Engineer: The target is a beta-lactamase-related domain-containing protein from Bacteroidota, possibly one domain of it: MKKLLLFVFLPCFSFAQIDSTDIIVKKMMEKQKIVGLSLAVIKNGQAIVNKGYGLANVELNAPVTSETVIRLGSVSKQFFTTAVMKLVEEGKLSIDDSVHKFFPDAPETWRPIQIKHLMSHTSGLQREAPAYDNFKIQPDLDVIRSAYNLPLVFKTGEKYQYCNLAYFMLAEIIKQVSGRPWQDYIQEKLFVPAGMTHSYLTDFYRIIPNRAAGYMHKRDTLINATAMLGIRPSGGFLSTSSDMINWEKVLSKKDIILKKDNWEKLWEPFIKTTARAESKEYYGFGWLIDEYKGHKLIVHGGSNIGFRSVFARFVNDGLSIIILTNTDEANPRAIANALADYYFRK

The starting design is an 87-residue minibinder: SEEEEIQEDIDEILRRLKKYAGGDYDEEDVNYDFQMILYLKRKLKRYYKRHGKEFKFKNVIKRAGRKIKNSDFLKQLYNIFGDDEDD

Folding the sequences together gives this model.
């Protein structure tokens, strides 16, 4: 009776009961040699997973938790495009405005570049600014001006090329239009209303509680990734899985910060990211729009030295997966896909 | 040496960028490789400064890039990083 009740008490007879989230994550962390990982899984507006795996700091043997602060890398880009759309809603700019409105000393070759081209990576600008130095604190405008003498790599609007310089320009535009540092505008207009109380801009000197160290491998030897450093708008934010859950709830509800139509405008496919005919991948405004096994996907990855992240939104499935790691060689997109395969069957 | 290790890391990235220029690639992988080149350039510049050496990143790219100079990514690297004497 008790032995039969134990078998009946295990209510799922399918092999899927054995393939838990933890098994998938731990197996892939071992395969990829990931030091530490935080995971959030949101299903139908509810966080069903919010936990850490492995170590946030190897030297201190400190575990990753849901409150560990981890670099987002280019997952940060969505905050700039959301801030731009907030300013559009306030009547303070248009995404059709020429960059010359904000950079009147820019070369004439930049005159056709509009704000939407910065947001979508279709400007034709060089992907990086020559003066950017990840070991310095630099005025954004000095970084931008260092690119004035460079040729465009294509005619504005004709192609896609991922461009961090464009997001330096968006940051400066936000500053000029809002009348405040872009960091403060994002904090007050995005993070505070979303309840993201443990999300920060990276800094050389500020103590950030629960901040993860970054790691990398050199010839199979684990070493510290450099602490690094320069403030880069396109990848400068840090957050927790708990804060990113709060952000996902804002994105899914679409009832604060932006009007519903302006939220959805960020996710409209603007440009195809490749010439390959079979690809369904587009870039919108700070987001990739794609498909995974027939499931619509709004996604962005992030990379800083020592950190890899992904924010994957399977919007028609009510499923979002957020993975933040402190290991340079991590492939969190592959982990998000494996977890999506599991959660599609639930 | 530290110099040789940094130069080997740069060479590996340049070889990877050559592969990307010949076929399929994700822009995120190219973006990461450009970020790593920027980081390694600054690291090598600091090494040279500590050892009383003059640093010219243009020469690092030319040495590794002779085989791939027709790559669009190598042209972009020259445009962005080749005139670093004013750093």
């Amino acid at each position: 009776m008790k032995k039969l009740l134990l078998f009946v008490f295990l209510p799922c007879f399918s092999f899927a009961q054995i393939d838990s989230t933890d098994i998938i994550v731990k197996k892939m962390m071992e395969k990829q040699k990931i030091v530490g990982l935080s995971l959030a899984v949101i299903k139908n507006g509810q966080a069903i997973v919010n936990k850490g795996y492995g170590l946030a700091n190897v030297e201190l043997n400190a575990p990753v938790t849901s409150e560990t602060v981890i670099r987002l890398g280019s997952v940060s880009k969505q905050f700039f495009t959301t801030a731009v759309m907030k300013l559009v809603e306030e009547g303070k700019l248009s995404i059709d405005d020429s960059v010359h409105k904000f950079f009147p000393d820019a070369p004439e070759t930049w005159r056709p570049i509009q704000i939407k081209h910065l947001m979508s990576h279709t400007s034709g600008l060089q992907r990086e600014a020559p003066a950017y130095d990840n070991f310095k604190i630099q005025p954004d405008l000095d970084v931008i001006r260092s690119a004035y003498n460079l040729p465009l790599v294509f005619k504005t609007g004709e192609k896609y090329q991922y461009c961090n310089l464009a997001y330096f320009m968006l940051a400066e535009i936000i500053k000029q239009v809002s009348g405040r540092p872009w960091q403060d505008y994002i904090q007050e207009k995005l993070f505070v209303p979303a309840g993201m109380t443990h999300s920060y801009l990276t800094d050389f000197y500020r103590i950030i509680p629960n901040r993860a160290a970054g790691y990398m491998h050199k010839r199979d030897t684990l070493i510290n990734a450099t602490a690094m450093l320069g403030i880069r708008p396109s990848g400068g934010f840090l957050s927790t899985s708990s804060d990113m859950i709060n952000w996902e709830k804002v994105l899914s509800k679409k009832d604060i910060i932006l009007k519903k139509d302006n939220w959805e405008k960020l996710w409209e496919p603007f440009i195809k990211t490749t010439a390959r005919a079979e690809s369904k991948e587009y870039y919108g405004f700070g987001w990739l729009i794609d498909e995974y096994k027939g499931h619509k996907l709004i996604v962005h990855g992030g990379s800083n030295i020592g950190f890899r992240s992904v924010f994957a939104r399977f919007v028609n499935d009510g499923l979002s997966i957020i993975i933040l790691t402190n290991t340079d060689e991590a492939n969190p997109r592959a982990i998000a896909n494996a977890l999506a395969d599991y959660y599609f069957r639930k | 040496s530290e110099e040789e290790e940094i130069q080997e890391d740069i060479d590996e990235i340049l070889r990877r960028l050559k592969k990307y220029a010949g076929g399929d690639y994700d822009e995120e992988d190219v973006n990461y490789d450009f970020q790593m080149i920027l980081y390694l350039k600054r690291k090598l510049k600091r090494y040279y400064k500590r050892h009383g050496k003059e640093f010219k990143f243009k020469n690092v790219i030319k040495r590794a890039g002779r085989k791939i100079k027709n790559s669009d990514f190598l042209k972009q690297l020259y445009n962005i990083f080749g005139d670093d004497e004013d750093d």

How does it sit?

Analyst: Mostly on its second helix, from Glu27 beside target Arg127 to Arg46 against target Phe135, with further contacts from helices 1 and 4. Every residue we name above position 87 is the target's. These structures and outcomes are all predictions, with no measured affinities behind them.

Engineer: Round one makes R42F and D83Q. On helix 2, Arg42 pairs with target Asp133, touches Phe135 and hydrogen-bonds to the Tyr132 backbone. Loop residue Asp83 has no steady partner.

Analyst: That is a predicted gain, so this becomes the reference, the best design so far and the base for further edits. Phe42 lies against Asp133 and Phe135, Gln83 reaches Pro130, and binder Lys43 also meets Phe135. Aromatic packing may repay the lost polar bonds, but neither edit can take the credit alone.

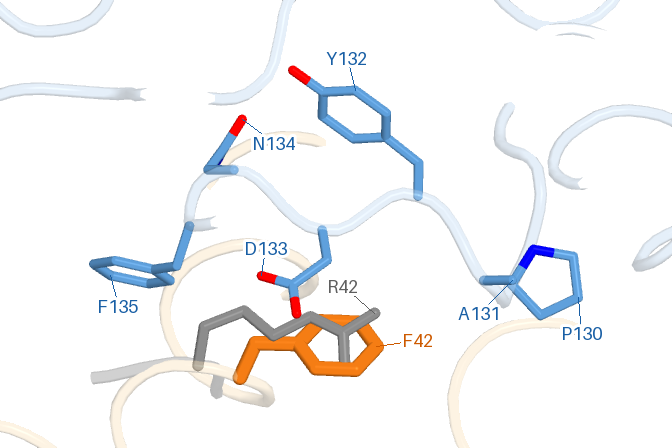
R42F beside target residues Pro130 through Phe135, with the old side chain gray, the new one orange and the target blue. Each close-up shows one of several predicted models, with close polar atoms joined by dashes; the description keeps to bonds found in a majority of the models.

Engineer: What about L38W and K41M in helix 2? Leu38 touches target Glu128 and Tyr132, while Lys41 has no lasting contact.

Analyst: They are predicted to destabilize the complex greatly. Trp38 meets Glu128, Ala129 and Pro130 and bonds to the Tyr132 backbone, while Met41 stays free. Binder Gln35, Gln76 and Asn79 lose interactions, so the bulky ring may unsettle its surroundings.

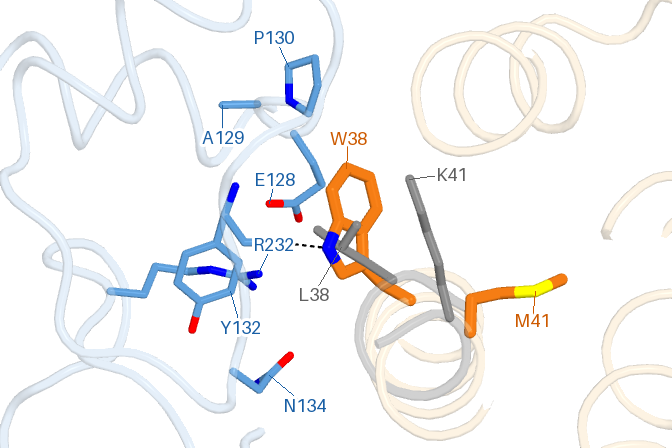
L38W and K41M with target Glu128, Ala129, Pro130 and Tyr132.

Engineer: Round three pairs K18A with N31S. Lys18 in helix 1 has no steady contact; Asn31 in helix 2 touches target Tyr162 and hydrogen-bonds to Asn164.

Analyst: The pair is predicted to stabilize the complex, and both edits join the reference. Ser31 keeps Tyr162 but drops the bond, Ala18 finds no partner, and binder Gln35 loses a hydrogen bond to Arg232. These contacts don't explain the gain.

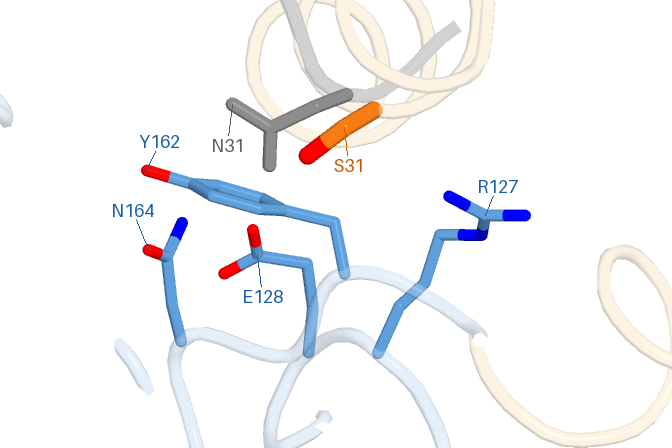
N31S near target Tyr162 and Asn164.

Engineer: Next are E28Y and M36F in helix 2. Glu28 grazes target Gly301 and Ser303, and Met36 rests on Ile305.

Analyst: The prediction is essentially unchanged, so the reference stays. Tyr28 hydrogen-bonds to Tyr160 and touches Tyr162 and Leu288, while Phe36 adds Met216. Losses elsewhere, including binder Asp9's salt bridge to Lys218, may offset this.

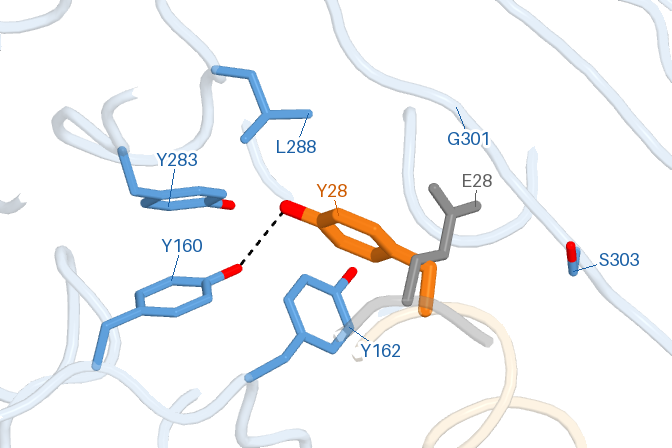
E28Y among target Tyr160, Tyr162, Leu288 and Gly301.

Engineer: And D29E with Y39F, on the same helix? Asp29 has no steady partner. Tyr39 nestles among target Asn134, Phe135, Met228, Ile305 and Thr226, hydrogen-bonding to the last.

Analyst: It comes out level, and neither is kept. Glu29 stays free, and Phe39 preserves the packing without the bond, suggesting that the ring matters more than its hydroxyl.

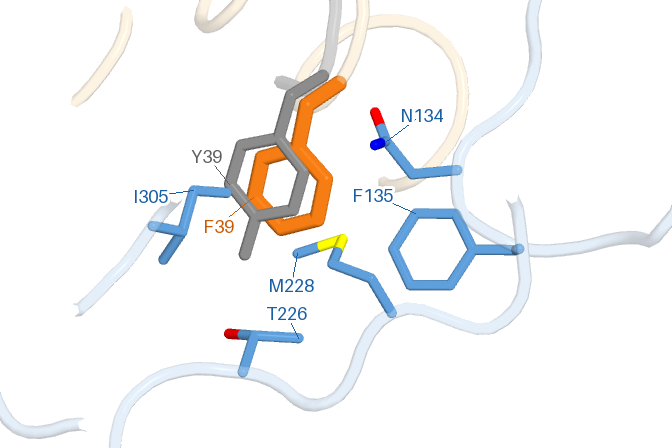
Y39F with target Asn134, Phe135, Thr226, Met228 and Ile305.

Engineer: Round six makes E27Q and R46E, toward opposite ends of helix 2. Glu27 forms a salt bridge with target Arg127, touches Tyr160 through Tyr162 and bonds to the Tyr162 backbone. Arg46 pairs with Asp133 and touches Phe135.

Analyst: A predicted loss. Gln27 retains only Tyr160, and Glu46 loses contact. Removing the charge pairs is the likely cause, though their shares can't be separated.

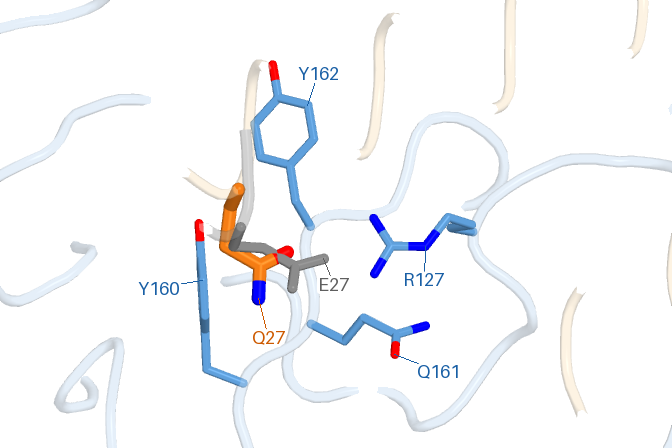
E27Q beside target Arg127, Tyr160, Gln161 and Tyr162.

Engineer: What if Y39F comes with Q35E? Tyr39 sits as before, and Gln35, midway along helix 2, touches target Glu128 and Arg232.

Analyst: No real change is predicted, and the reference holds. Phe39 again keeps its packing. Glu35 gains a salt bridge to Arg232 and a hydrogen bond to Asn164, but repulsion from Glu128 may cancel the benefit.

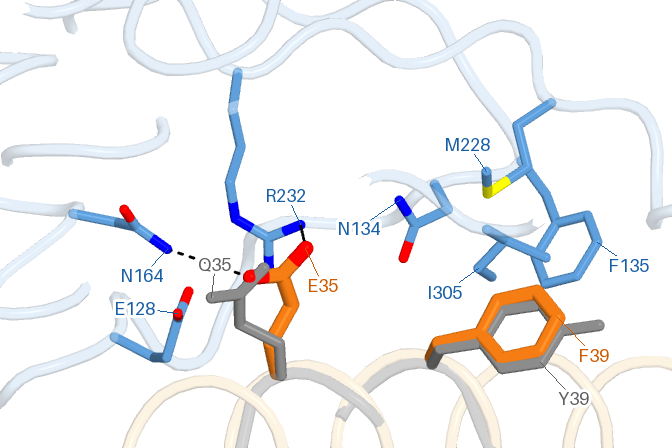
Y39F and Q35E with target Glu128, Phe135, Asn164 and Arg232.

Engineer: Round eight brings Y25R and F42L. Loop residue Tyr25 brushes target Arg276, and Phe42 now covers Ala131, Asp133 and Phe135.

Analyst: The predicted loss is large. Leu42 gives up Ala131, Arg25 lands near the similarly positive Arg127, and binder Glu27 loses its backbone bond. Repulsion, reduced packing or both could be responsible.

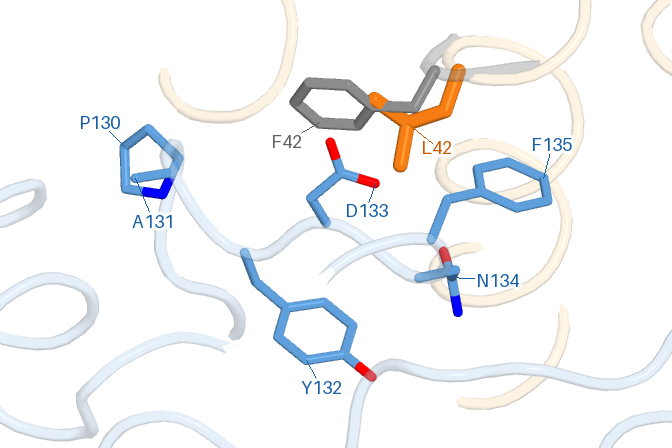
F42L near target Ala131, Asp133 and Phe135.

Engineer: How about Y25F with N79M? Tyr25 has just that glancing contact, and Asn79 in helix 4 touches target Gln126 and Pro151.

Analyst: Together they are predicted to destabilize the complex. Phe25 has no steady partner, and Met79 keeps the same neighbors. Binder Asp9, Glu27 and Leu38 shed contacts while others appear, leaving the cause unclear.

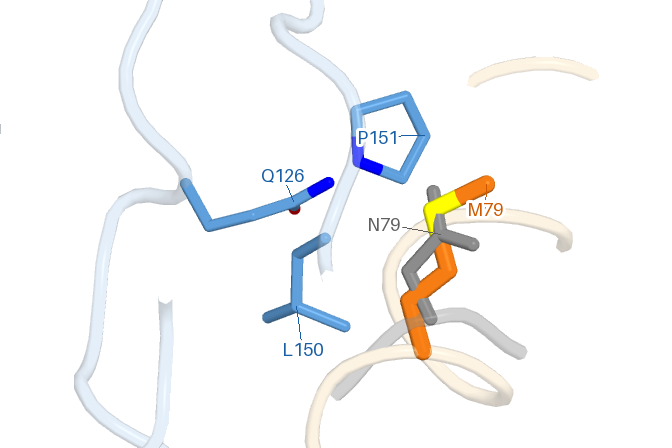
N79M beside target Gln126, Leu150 and Pro151.

Engineer: Round ten is Q35Y and Y39H, replacing the glutamine beside target Glu128 and Arg232 and the tyrosine bonded to Thr226.

Analyst: This gives a predicted loss. Both new side chains hydrogen-bond to Asn134, but Tyr35 leaves Glu128, His39 lacks the Met228 contact and Thr226 bond, and binder Phe42 parts from Phe135. Since Phe39 manages without that bond, disturbed packing is the likelier reason.

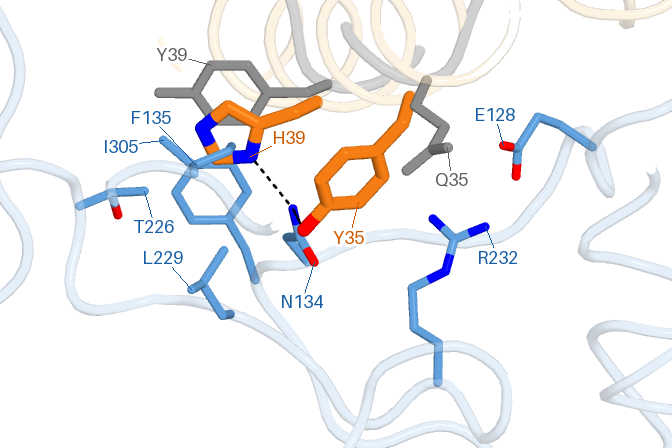
Y39H and Q35Y among target Asn134, Phe135, Thr226 and Arg232.

Engineer: And Q35L with R46K? Gln35 lies against target Glu128 and Arg232, and Arg46 against Asp133 and Phe135.

Analyst: A large predicted loss follows. Leu35 touches Ile231 instead, and Lys46 holds nothing steadily despite its charge. Leucine may suit those charged neighbors poorly, and lysine may lack arginine's reach and bonding geometry.

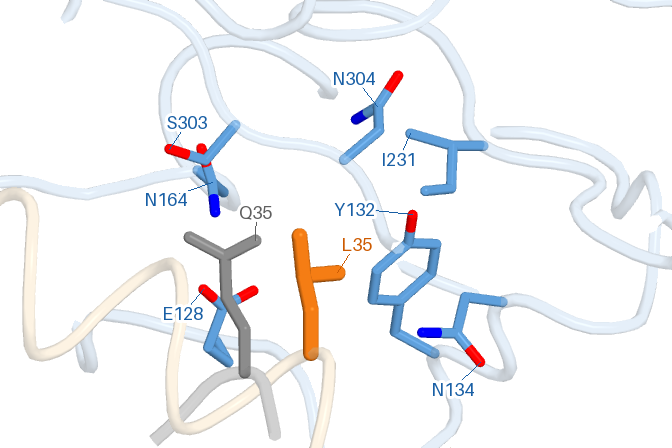
Q35L with target Glu128, Asn164 and Ile231.

Engineer: Round twelve combines D26N and F42M. Loop residue Asp26 has no regular partner; Phe42 touches target Ala131, Asp133 and Phe135.

Analyst: It roughly ties with the reference, which stays. Asn26 remains free, and Met42 keeps Asp133 and Phe135. It misses Ala131 just as leucine does, so round eight's loss more plausibly reflects Arg25 or leucine's branched shape.

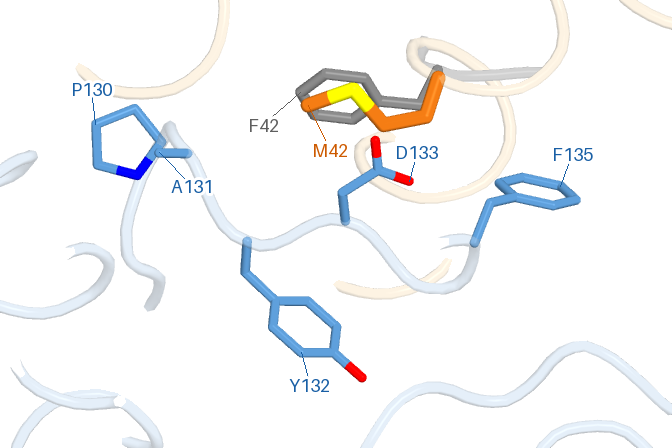
F42M beside target Ala131, Asp133 and Phe135.

Engineer: What do V30D and N79W do? Val30 in helix 2 skims target Arg127, and Asn79 meets Gln126 and Pro151.

Analyst: They are predicted to destabilize the complex sharply. Trp79 adds Val153, and Asp30 pairs with Arg127, but binder Glu27 loses both that salt bridge and its backbone bond. The new acid may compete with Glu27, though tryptophan's bulk could also matter.

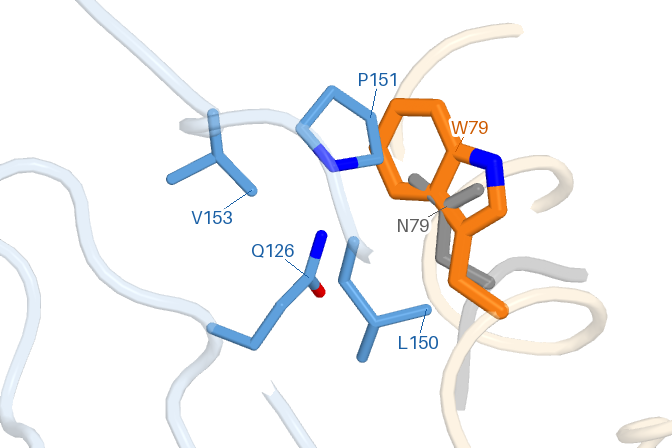
N79W near target Gln126, Pro151 and Val153.

Engineer: Round fourteen makes F34M and R46I. Phe34 in helix 2 leans on target Arg127, and Arg46 engages Asp133 and Phe135.

Analyst: The result is a large predicted loss. Met34 still touches Arg127, whereas Ile46 has no steady contact. That points toward the missing arginine, without clearing the loss of the ring.

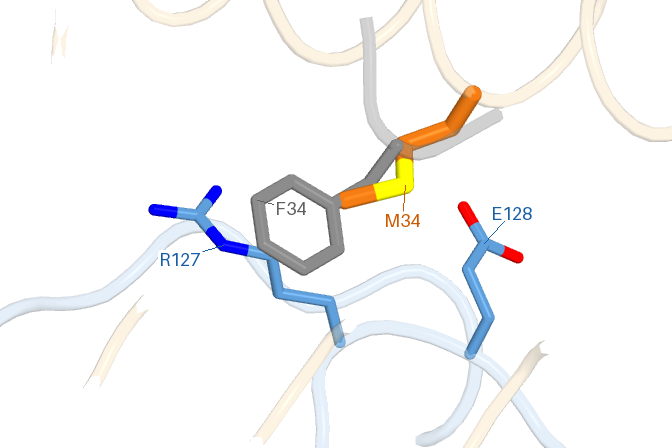
F34M with target Arg127 and Glu128.

Engineer: And E27D with R46L? Glu27 spans target Arg127 and Tyr160 through Tyr162, and Arg46 has the same partners as before.

Analyst: These are predicted to destabilize the complex heavily. Asp27 keeps Tyr160 and Tyr162 but loses the salt bridge and backbone bond, and Leu46 disengages. Aspartate is probably too short, and leucine cannot pair with Asp133.

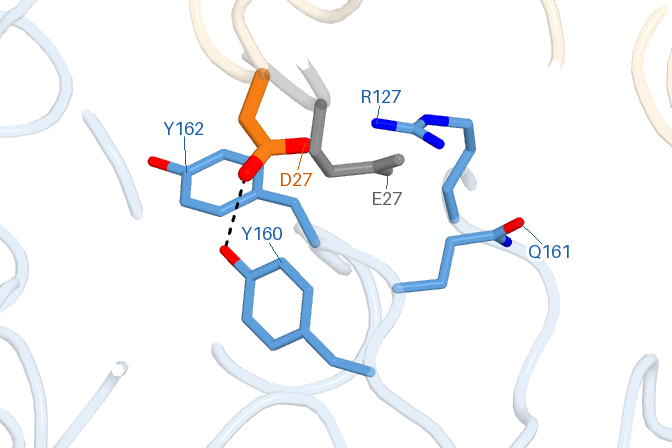
E27D beside target Arg127, Tyr160, Gln161 and Tyr162.

Engineer: Which design is best overall?

Analyst: The reference from round three, carrying K18A, N31S, R42F and D83Q, a large predicted gain over the start: SEEEEIQEDIDEILRRLAKYAGGDYDEEDVSYDFQMILYLKFKLKRYYKRHGKEFKFKNVIKRAGRKIKNSDFLKQLYNIFGQDEDD

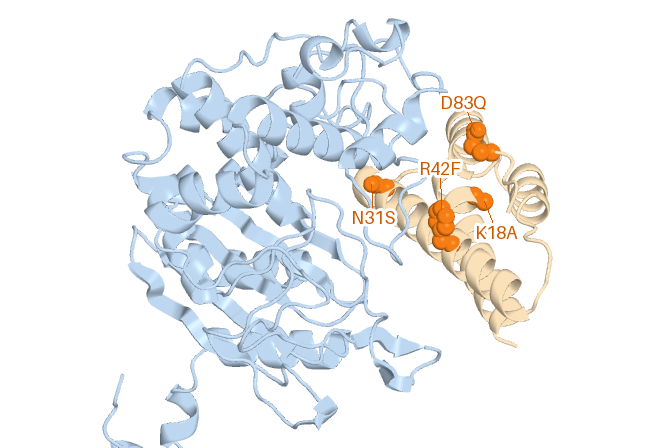
The final complex, with the target pale blue, the binder pale orange and side chains that differ from the start as orange spheres.

Engineer: So what does this target want from a binder?

Analyst: The predictions favor a helix 2 with a charge pair near each end: Glu27 with target Arg127, and Arg46 with target Asp133. Every round replacing either is a predicted loss, though edits always come in pairs. Between them, the predictions favor tyrosine or phenylalanine at binder position 39, phenylalanine or methionine at 42, and glutamine or glutamate at 35. Binder Tyr32, Phe34 and Leu38 add packing, supported by Gln76, Asn79 and Ile80 from helix 4.

More tentatively, they argue against tryptophan at 38 or 79, a positive charge at 25 and a competing acid at 30. New contacts tend to bring no predicted gain when they displace those anchoring charge pairs.